Designing a minibinder against ribonuclease P protein component 4

The target is ribonuclease P protein component 4 from the TACK group.

Target sequence: MGFKVKRRRIDKRSVAEELMKLMTLSLNHGGNLKLADRYVELARGLSMKSRVRITKRMKHFICRGCKRVLIPGVTARFRVRTKREKHIAVTCLRCGHIHRRILP

Starting binder sequence: QRLLSLEEIKSRILRILSIHYKLIKEAKNDEEEERIERAMEEKYEELRKEAGISRFEFFELLLDVMWEYLASQ

A model of the two together, with the target as the first chain:
Amino acid sequence: MGFKVKRRRIDKRSVAEELMKLMTLSLNHGGNLKLADRYVELARGLSMKSRVRITKRMKHFICRGCKRVLIPGVTARFRVRTKREKHIAVTCLRCGHIHRRILP
Amino acid sequence: QRLLSLEEIKSRILRILSIHYKLIKEAKNDEEEERIERAMEEKYEELRKEAGISRFEFFELLLDVMWEYLASQ
């Protein structure tokens, strides 16, 4: 690549696919939490570098408190609440942060 | 490869979830709540393995069913 012309090196669609692969790998490694968290770190780093956003659905699996992966039954607890406002409560079992997602 | 239909997976999740919610609501203390959570997590993992799908696929479905459940209550 000896040309002086700038090239786009990042295909945003391809990056979005890679982000999905990294999140999938993270959630599949519940038996090795250090590796699972490494995949989330890689996904966040790729998102920042490429300026391709991690989707809202993927972000449901990233703790807002400690930025580590939320794996239900391993590092996170999901609960359904129906009393005053219907919502889903997701508690990070590592840092204690509670994510409350109110349904429309 | 996936071994159960999407509809069957969602139906099984809903059944587990309705039981899970009832048991948590009736739990008397933190120790009983923890026991219930462990039991329910085991049932979800058994279903995921039976369905032959990844954790990401399963928890996307679980979240969708949980949202549908709340909307129907």

Nothing here is measured in a lab: every structure and every effect is a computed prediction.

Step 1. Looking at L63H in the binder today. Predicted call: does little to binding. The change puts a more polar ring in place of a leucine in helix 3, but neither version docks reliably, so there are no contacts to compare. The starting design remains the template, the best design so far.

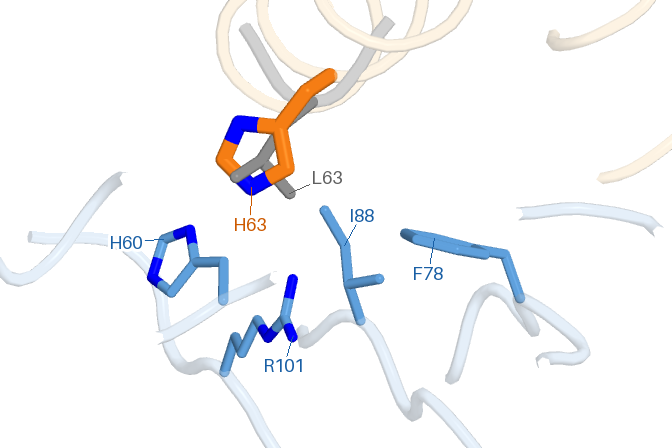
L63H, with the old side chain in gray, the new one in orange and target residues H60, F78, I88 and R101 in blue. The close-ups each come from a single predicted structure, whose polar contacts are dashed; some don't hold up in repeat predictions, and the text doesn't count them.

Step 2. The sequence containing L17K+L70I is predicted to bind the target more loosely. Helix 1 gains a charge, and a leucine in helix 3 becomes its beta-branched isomer. The binder's placement stays uncertain, so contacts cannot explain the drop. Neither change is kept.

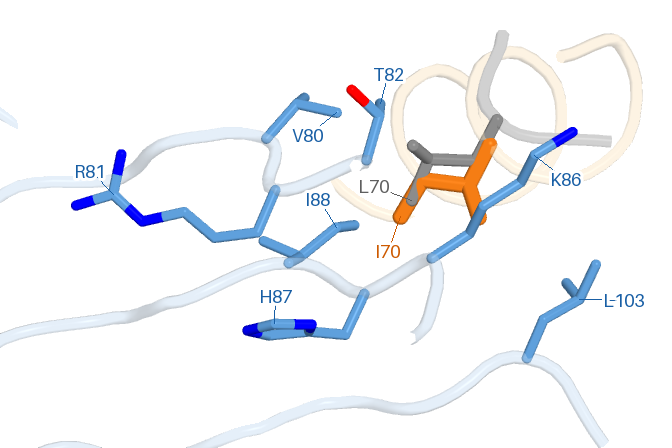
L70I with target residues V80, T82, K86, I88 and L103.

Step 3. L17W+W67V seems to diminish predicted affinity. The pair adds bulk to helix 1 and removes it from helix 3. With no dependable docking before or after, the cause stays open, and the template stands.

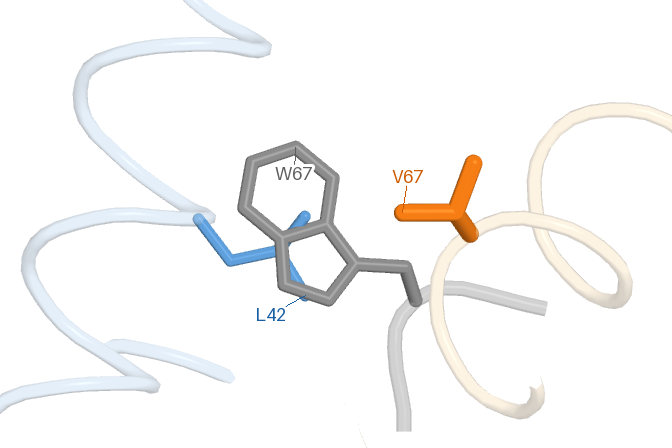
W67V with target L42, the old binder laid onto the new pose.

Step 4. Looking at E37N today. Predicted call: enhances binding. The binder now settles into a defined position, where N37 in helix 2 rests against target R79 and hydrogen bonds to the backbone of target V80. Unlike glutamate, asparagine can both donate and accept hydrogen bonds, which probably suits the backbone of this target strand. E37N enters the template.

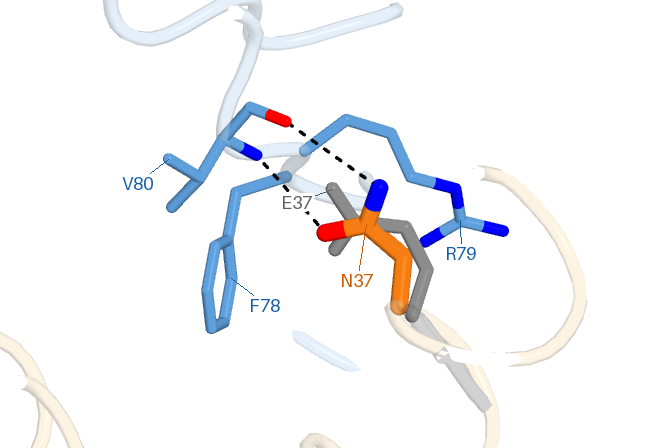
E37N with target residues F78, R79 and V80, the old binder laid onto the new pose.

Step 5. The sequence containing E34D+F59I is expected to bind more loosely. In the template, E34 in helix 2 forms a salt bridge with target R79, and F59 in helix 3 lies against target F61, P72 and F78. The variant no longer docks reliably. The shorter acid may fall short of the arginine, or isoleucine may fit the aromatic patch poorly. Both changes are dropped.

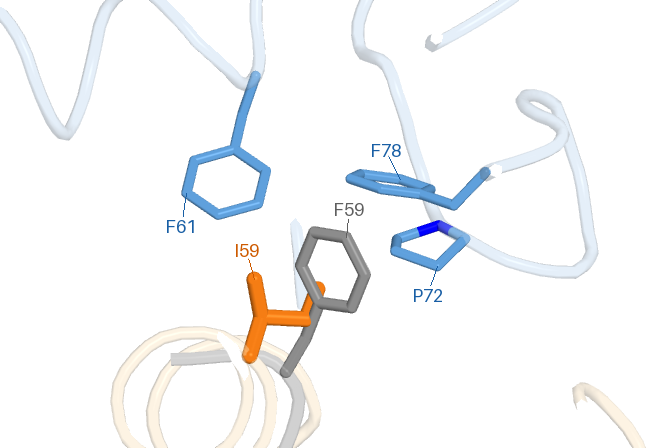
F59I with target residues F61, P72 and F78.

Step 6. F56M seems to diminish modelled affinity. Binder F56 in helix 3 touches target L27, and with methionine there the whole placement becomes uncertain. Both side chains are hydrophobic, which suggests that the broad, rigid ring matters. The template keeps F56.

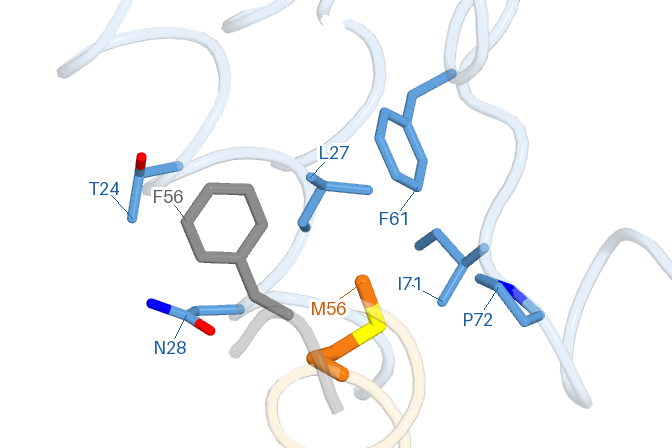
F56M with target residues T24, L27, N28 and F61.

Step 7. Looking at W67E today. Predicted call: leaves binding about the same. Binder W67 leans on target L103. The glutamate keeps that contact and adds a salt bridge to target R101, while binder E60 comes against target R57. The new charge pair may just offset the loss of a large hydrophobic surface. The change is not carried forward.

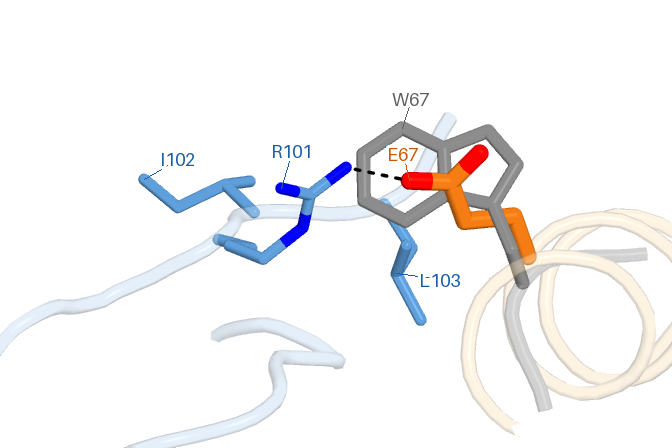
W67E with target residues R101, I102 and L103.

Step 8. The sequence containing E34D+F59L is computed to bind more loosely. The template's salt bridge from E34 to target R79 and its packing around F59 give way to an uncertain placement. E34D is shared with step 5, which casts suspicion on the shorter acid, although both variants also lose the ring at position 59. The template stands.

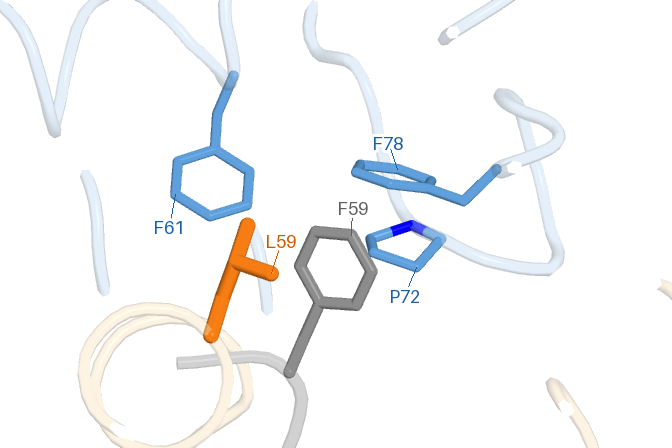
F59L with target residues F61, P72 and F78.

Step 9. R38A+L70F seems to enhance predicted affinity greatly. Binder position 38 in helix 2 only grazes target R79, whether as arginine or alanine. Binder L70 meets target L103, whereas F70 also reaches target K86 and P104. Binder E34 gains packing against target R79, while binder I24 and K25 lose touch with target V80 and T82, respectively. The wider ring may help, as may removing a positive charge near target R79, but their shares cannot be separated. Both changes enter the template.

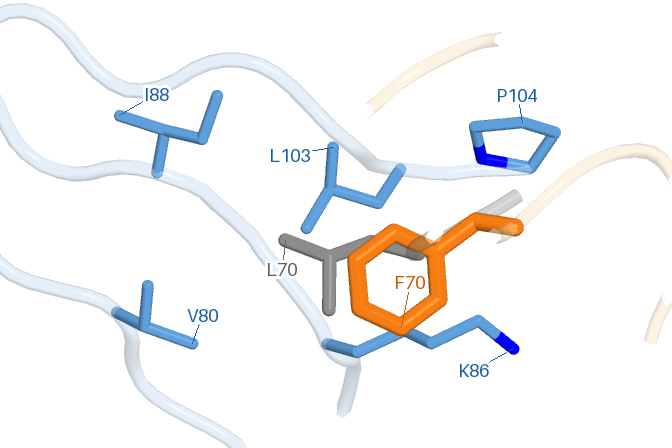
L70F with target residues K86, I88, L103 and P104.

Step 10. Looking at N37L+F70L today. Predicted call: sharply reduces binding. Binder L37 still touches target R79 but lacks the hydrogen bond to target V80. Binder L70 keeps target K86 and L103 and gains a backbone hydrogen bond to that lysine, yet loses target P104. Binder Y21, E34 and L62 also lose packing. The missing amide, the missing ring or both could be responsible, and neither change is kept.

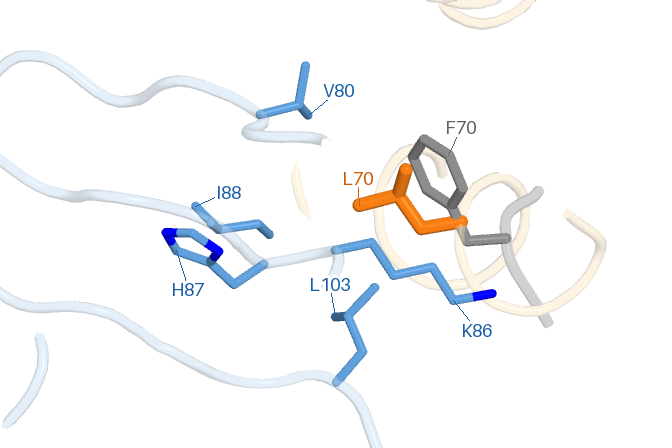
F70L with target residues K86, I88 and L103, the old binder laid onto the new pose.

Step 11. The sequence containing F59L is predicted to bind about as tightly as the template. Leucine keeps target F61 and F78 and trades target P72 for H60, while binder L62 loses target F78. A hydrophobic side chain without a ring apparently suffices here. That points further toward E34D as the trouble in step 8, though the template has since changed. F59 stays.

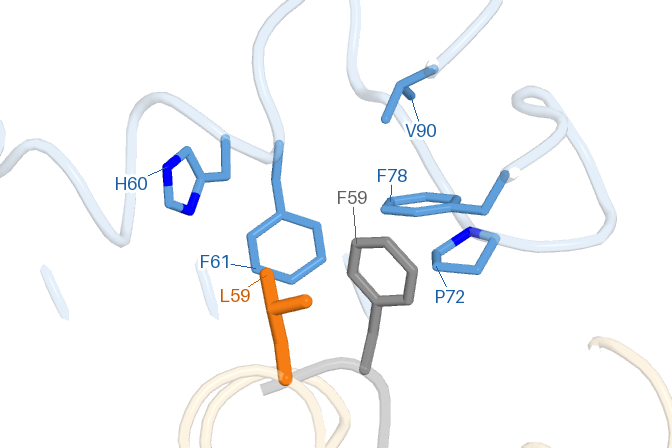
F59L with target residues H60, F61, P72 and F78.

Step 12. E60P seems to enhance computed affinity by a wide margin. Binder E60 in helix 3 lies against target F61, whereas proline meets target R57. Binder F56 gains both packing and a backbone hydrogen bond with that arginine, and binder Y21 loses target K86. Proline has no backbone NH to bond with the carbonyl four residues earlier, so it may free the F56 carbonyl for the target. E60P enters the template.

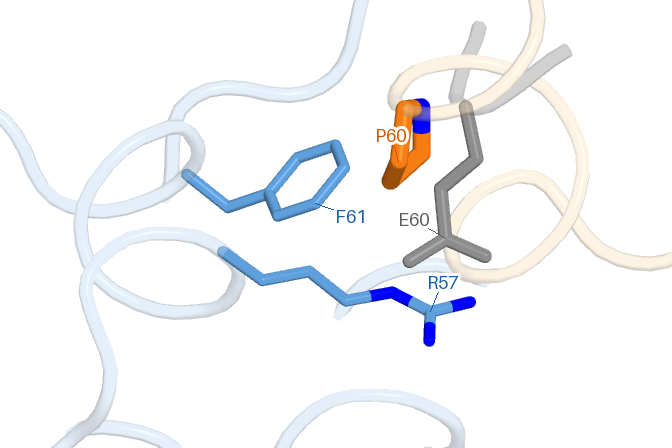
E60P with target residues R57 and F61.

Step 13. Looking at M40T+F56L today. Predicted call: greatly reduces binding. Binder M40 in helix 2 covers target V80, but the shorter threonine makes no lasting contact. Binder F56 spans target M20, M23, L27, R57, M58 and F61, of which leucine keeps only L27, M58 and F61. Binder H20 picks up target V80. Lost hydrophobic coverage at either position could explain the fall, and the template stands.

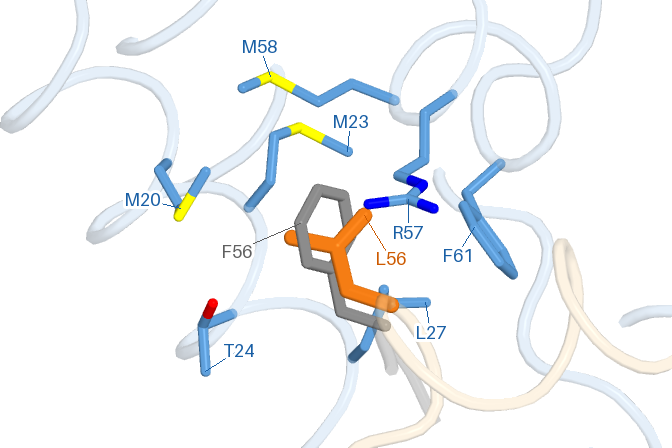
F56L with target residues M20, M23, L27, R57, M58 and F61.

Step 14. The sequence containing F59S+L63M is expected to bind far more loosely. Serine loses target F61 and F78, keeping target P72 and hydrogen bonding to its backbone. Binder position 63 moves from target H60 and R101 to target F61 and P72 as the whole binder shifts. New contacts appear, including a salt bridge from binder D64 to target R57, but binder E33 loses its bridge to target R81, and binder E41 its hydrogen bonds to target G73 and F78. A small polar residue may leave the aromatic patch unfilled, although L63M could contribute. Both are dropped.

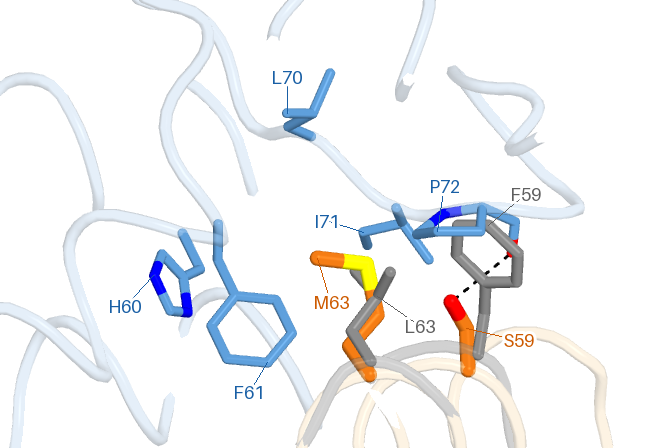
F59S+L63M with target residues H60, F61 and P72, the old binder laid onto the new pose.

Step 15. I24V+E34V seems to diminish predicted affinity. In helix 1, I24 only brushes target V80 and T82, while V24 sits against T82. Binder V34 gives up both the packing and the salt bridge with target R79. Some packing is gained elsewhere, but binder D30, M40 and E41 lose their links to target K83, V80 and G73, respectively. A need for glutamate at position 34 would fit steps 5 and 8 too, though none of these isolates it. The template stands.

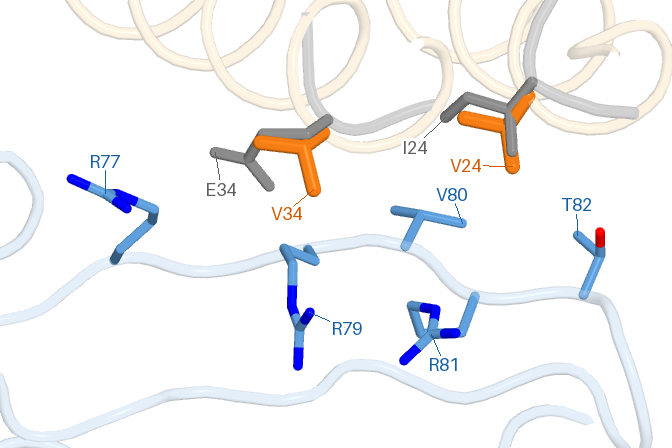
I24V+E34V with target residues R79, V80, R81 and T82.

Step 16. Looking at F70Q today. Predicted call: strongly reduces binding. Glutamine still reaches target L103 and P104 but loses target K86. Binder Y21, M40 and E41 also lose contacts, while binder H20 and Y44 gain some. A polar amide is probably a poor substitute for a ring lying across leucine, proline and the hydrocarbon stem of lysine. F70 stays.

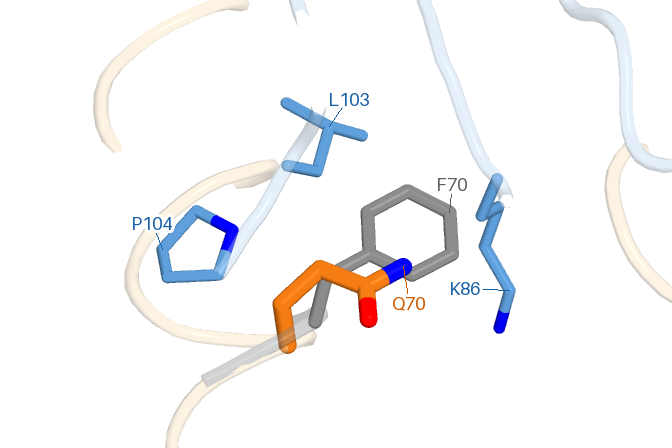
F70Q with target residues K86, L103 and P104, the old binder laid onto the new pose.

Step 17. The sequence containing N37I is modelled as binding far more loosely. Binder N37 touches target R79 and bonds to the backbone of target V80, whereas the variant has no reliable placement. The isoleucine side chain cannot make that hydrogen bond, and together with steps 4 and 10 this suggests that a small, neutral amide is what suits the position. N37 stays.

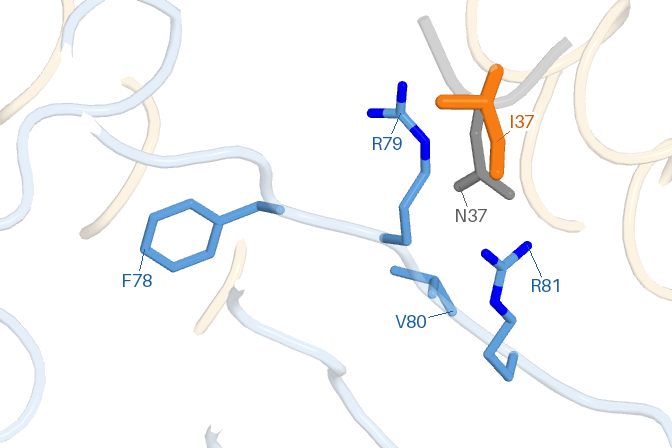
N37I with target residues F78, R79, V80 and R81.

Step 18. R55E seems to diminish predicted affinity severely. Binder R55 in helix 3 hydrogen bonds to the backbone of target L27 and lies along target L27 and I71. Glutamate touches only target P72. Binder E41 also loses its bond to target G73, while binder Y44 gains target F78. The likely cause is that glutamate is shorter and cannot donate a hydrogen bond to a backbone carbonyl. The change is dropped.

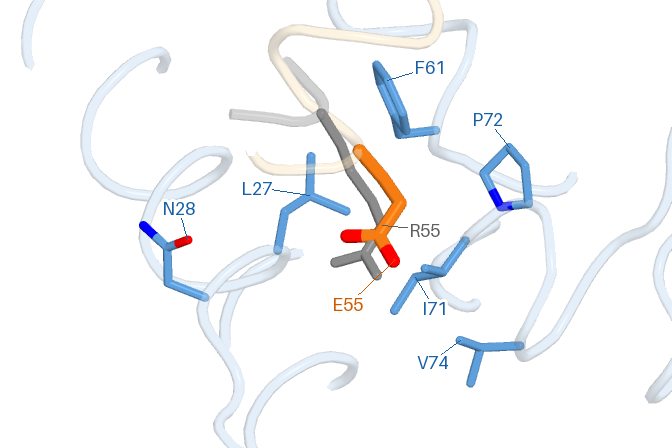
R55E with target residues L27, N28, I71 and P72.

The best design overall is the template from step 12, which carries E37N+R38A+E60P+L70F. It is predicted to bind far better than the start, with a confidently modelled interface.

Final sequence: QRLLSLEEIKSRILRILSIHYKLIKEAKNDEEEERINAAMEEKYEELRKEAGISRFEFFPLLLDVMWEYFASQ

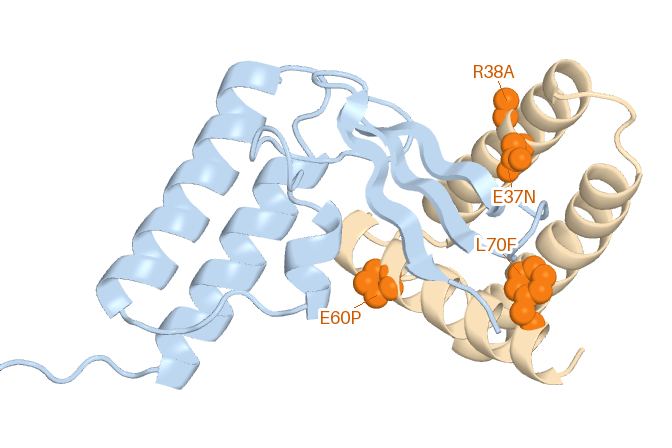
The final complex, with the target in pale blue, the binder in pale orange and the side chains that differ from the start as orange spheres.

The predictions favor a binder that meets the target strand around R79 with a largely polar helix 2. The clearest preference is for asparagine at binder position 37, bonding to the backbone of target V80. Around it, binder D30 and E33 pair with target K83 and R81, binder E34 and E41 pair with target R79, and binder M40 covers target V80, though none of these is tested alone.

On helix 3, the predictions favor mostly hydrophobic packing. They prefer phenylalanine at 56 against the target helices, phenylalanine or leucine at 59 against target F61 and F78, and phenylalanine at 70 across target K86, L103 and P104. They also favor arginine at 55 for the backbone of target L27 and proline at 60 beside target R57. Binder position 67 appears to accept either tryptophan or glutamate.

The single changes to avoid, by these predictions, are isoleucine at 37, glutamate at 55, methionine at 56 and glutamine at 70. Paired changes argue less directly against shortening or removing the acid at 34, placing leucine at 37, 56 or 70, and putting small polar side chains at 40 or 59.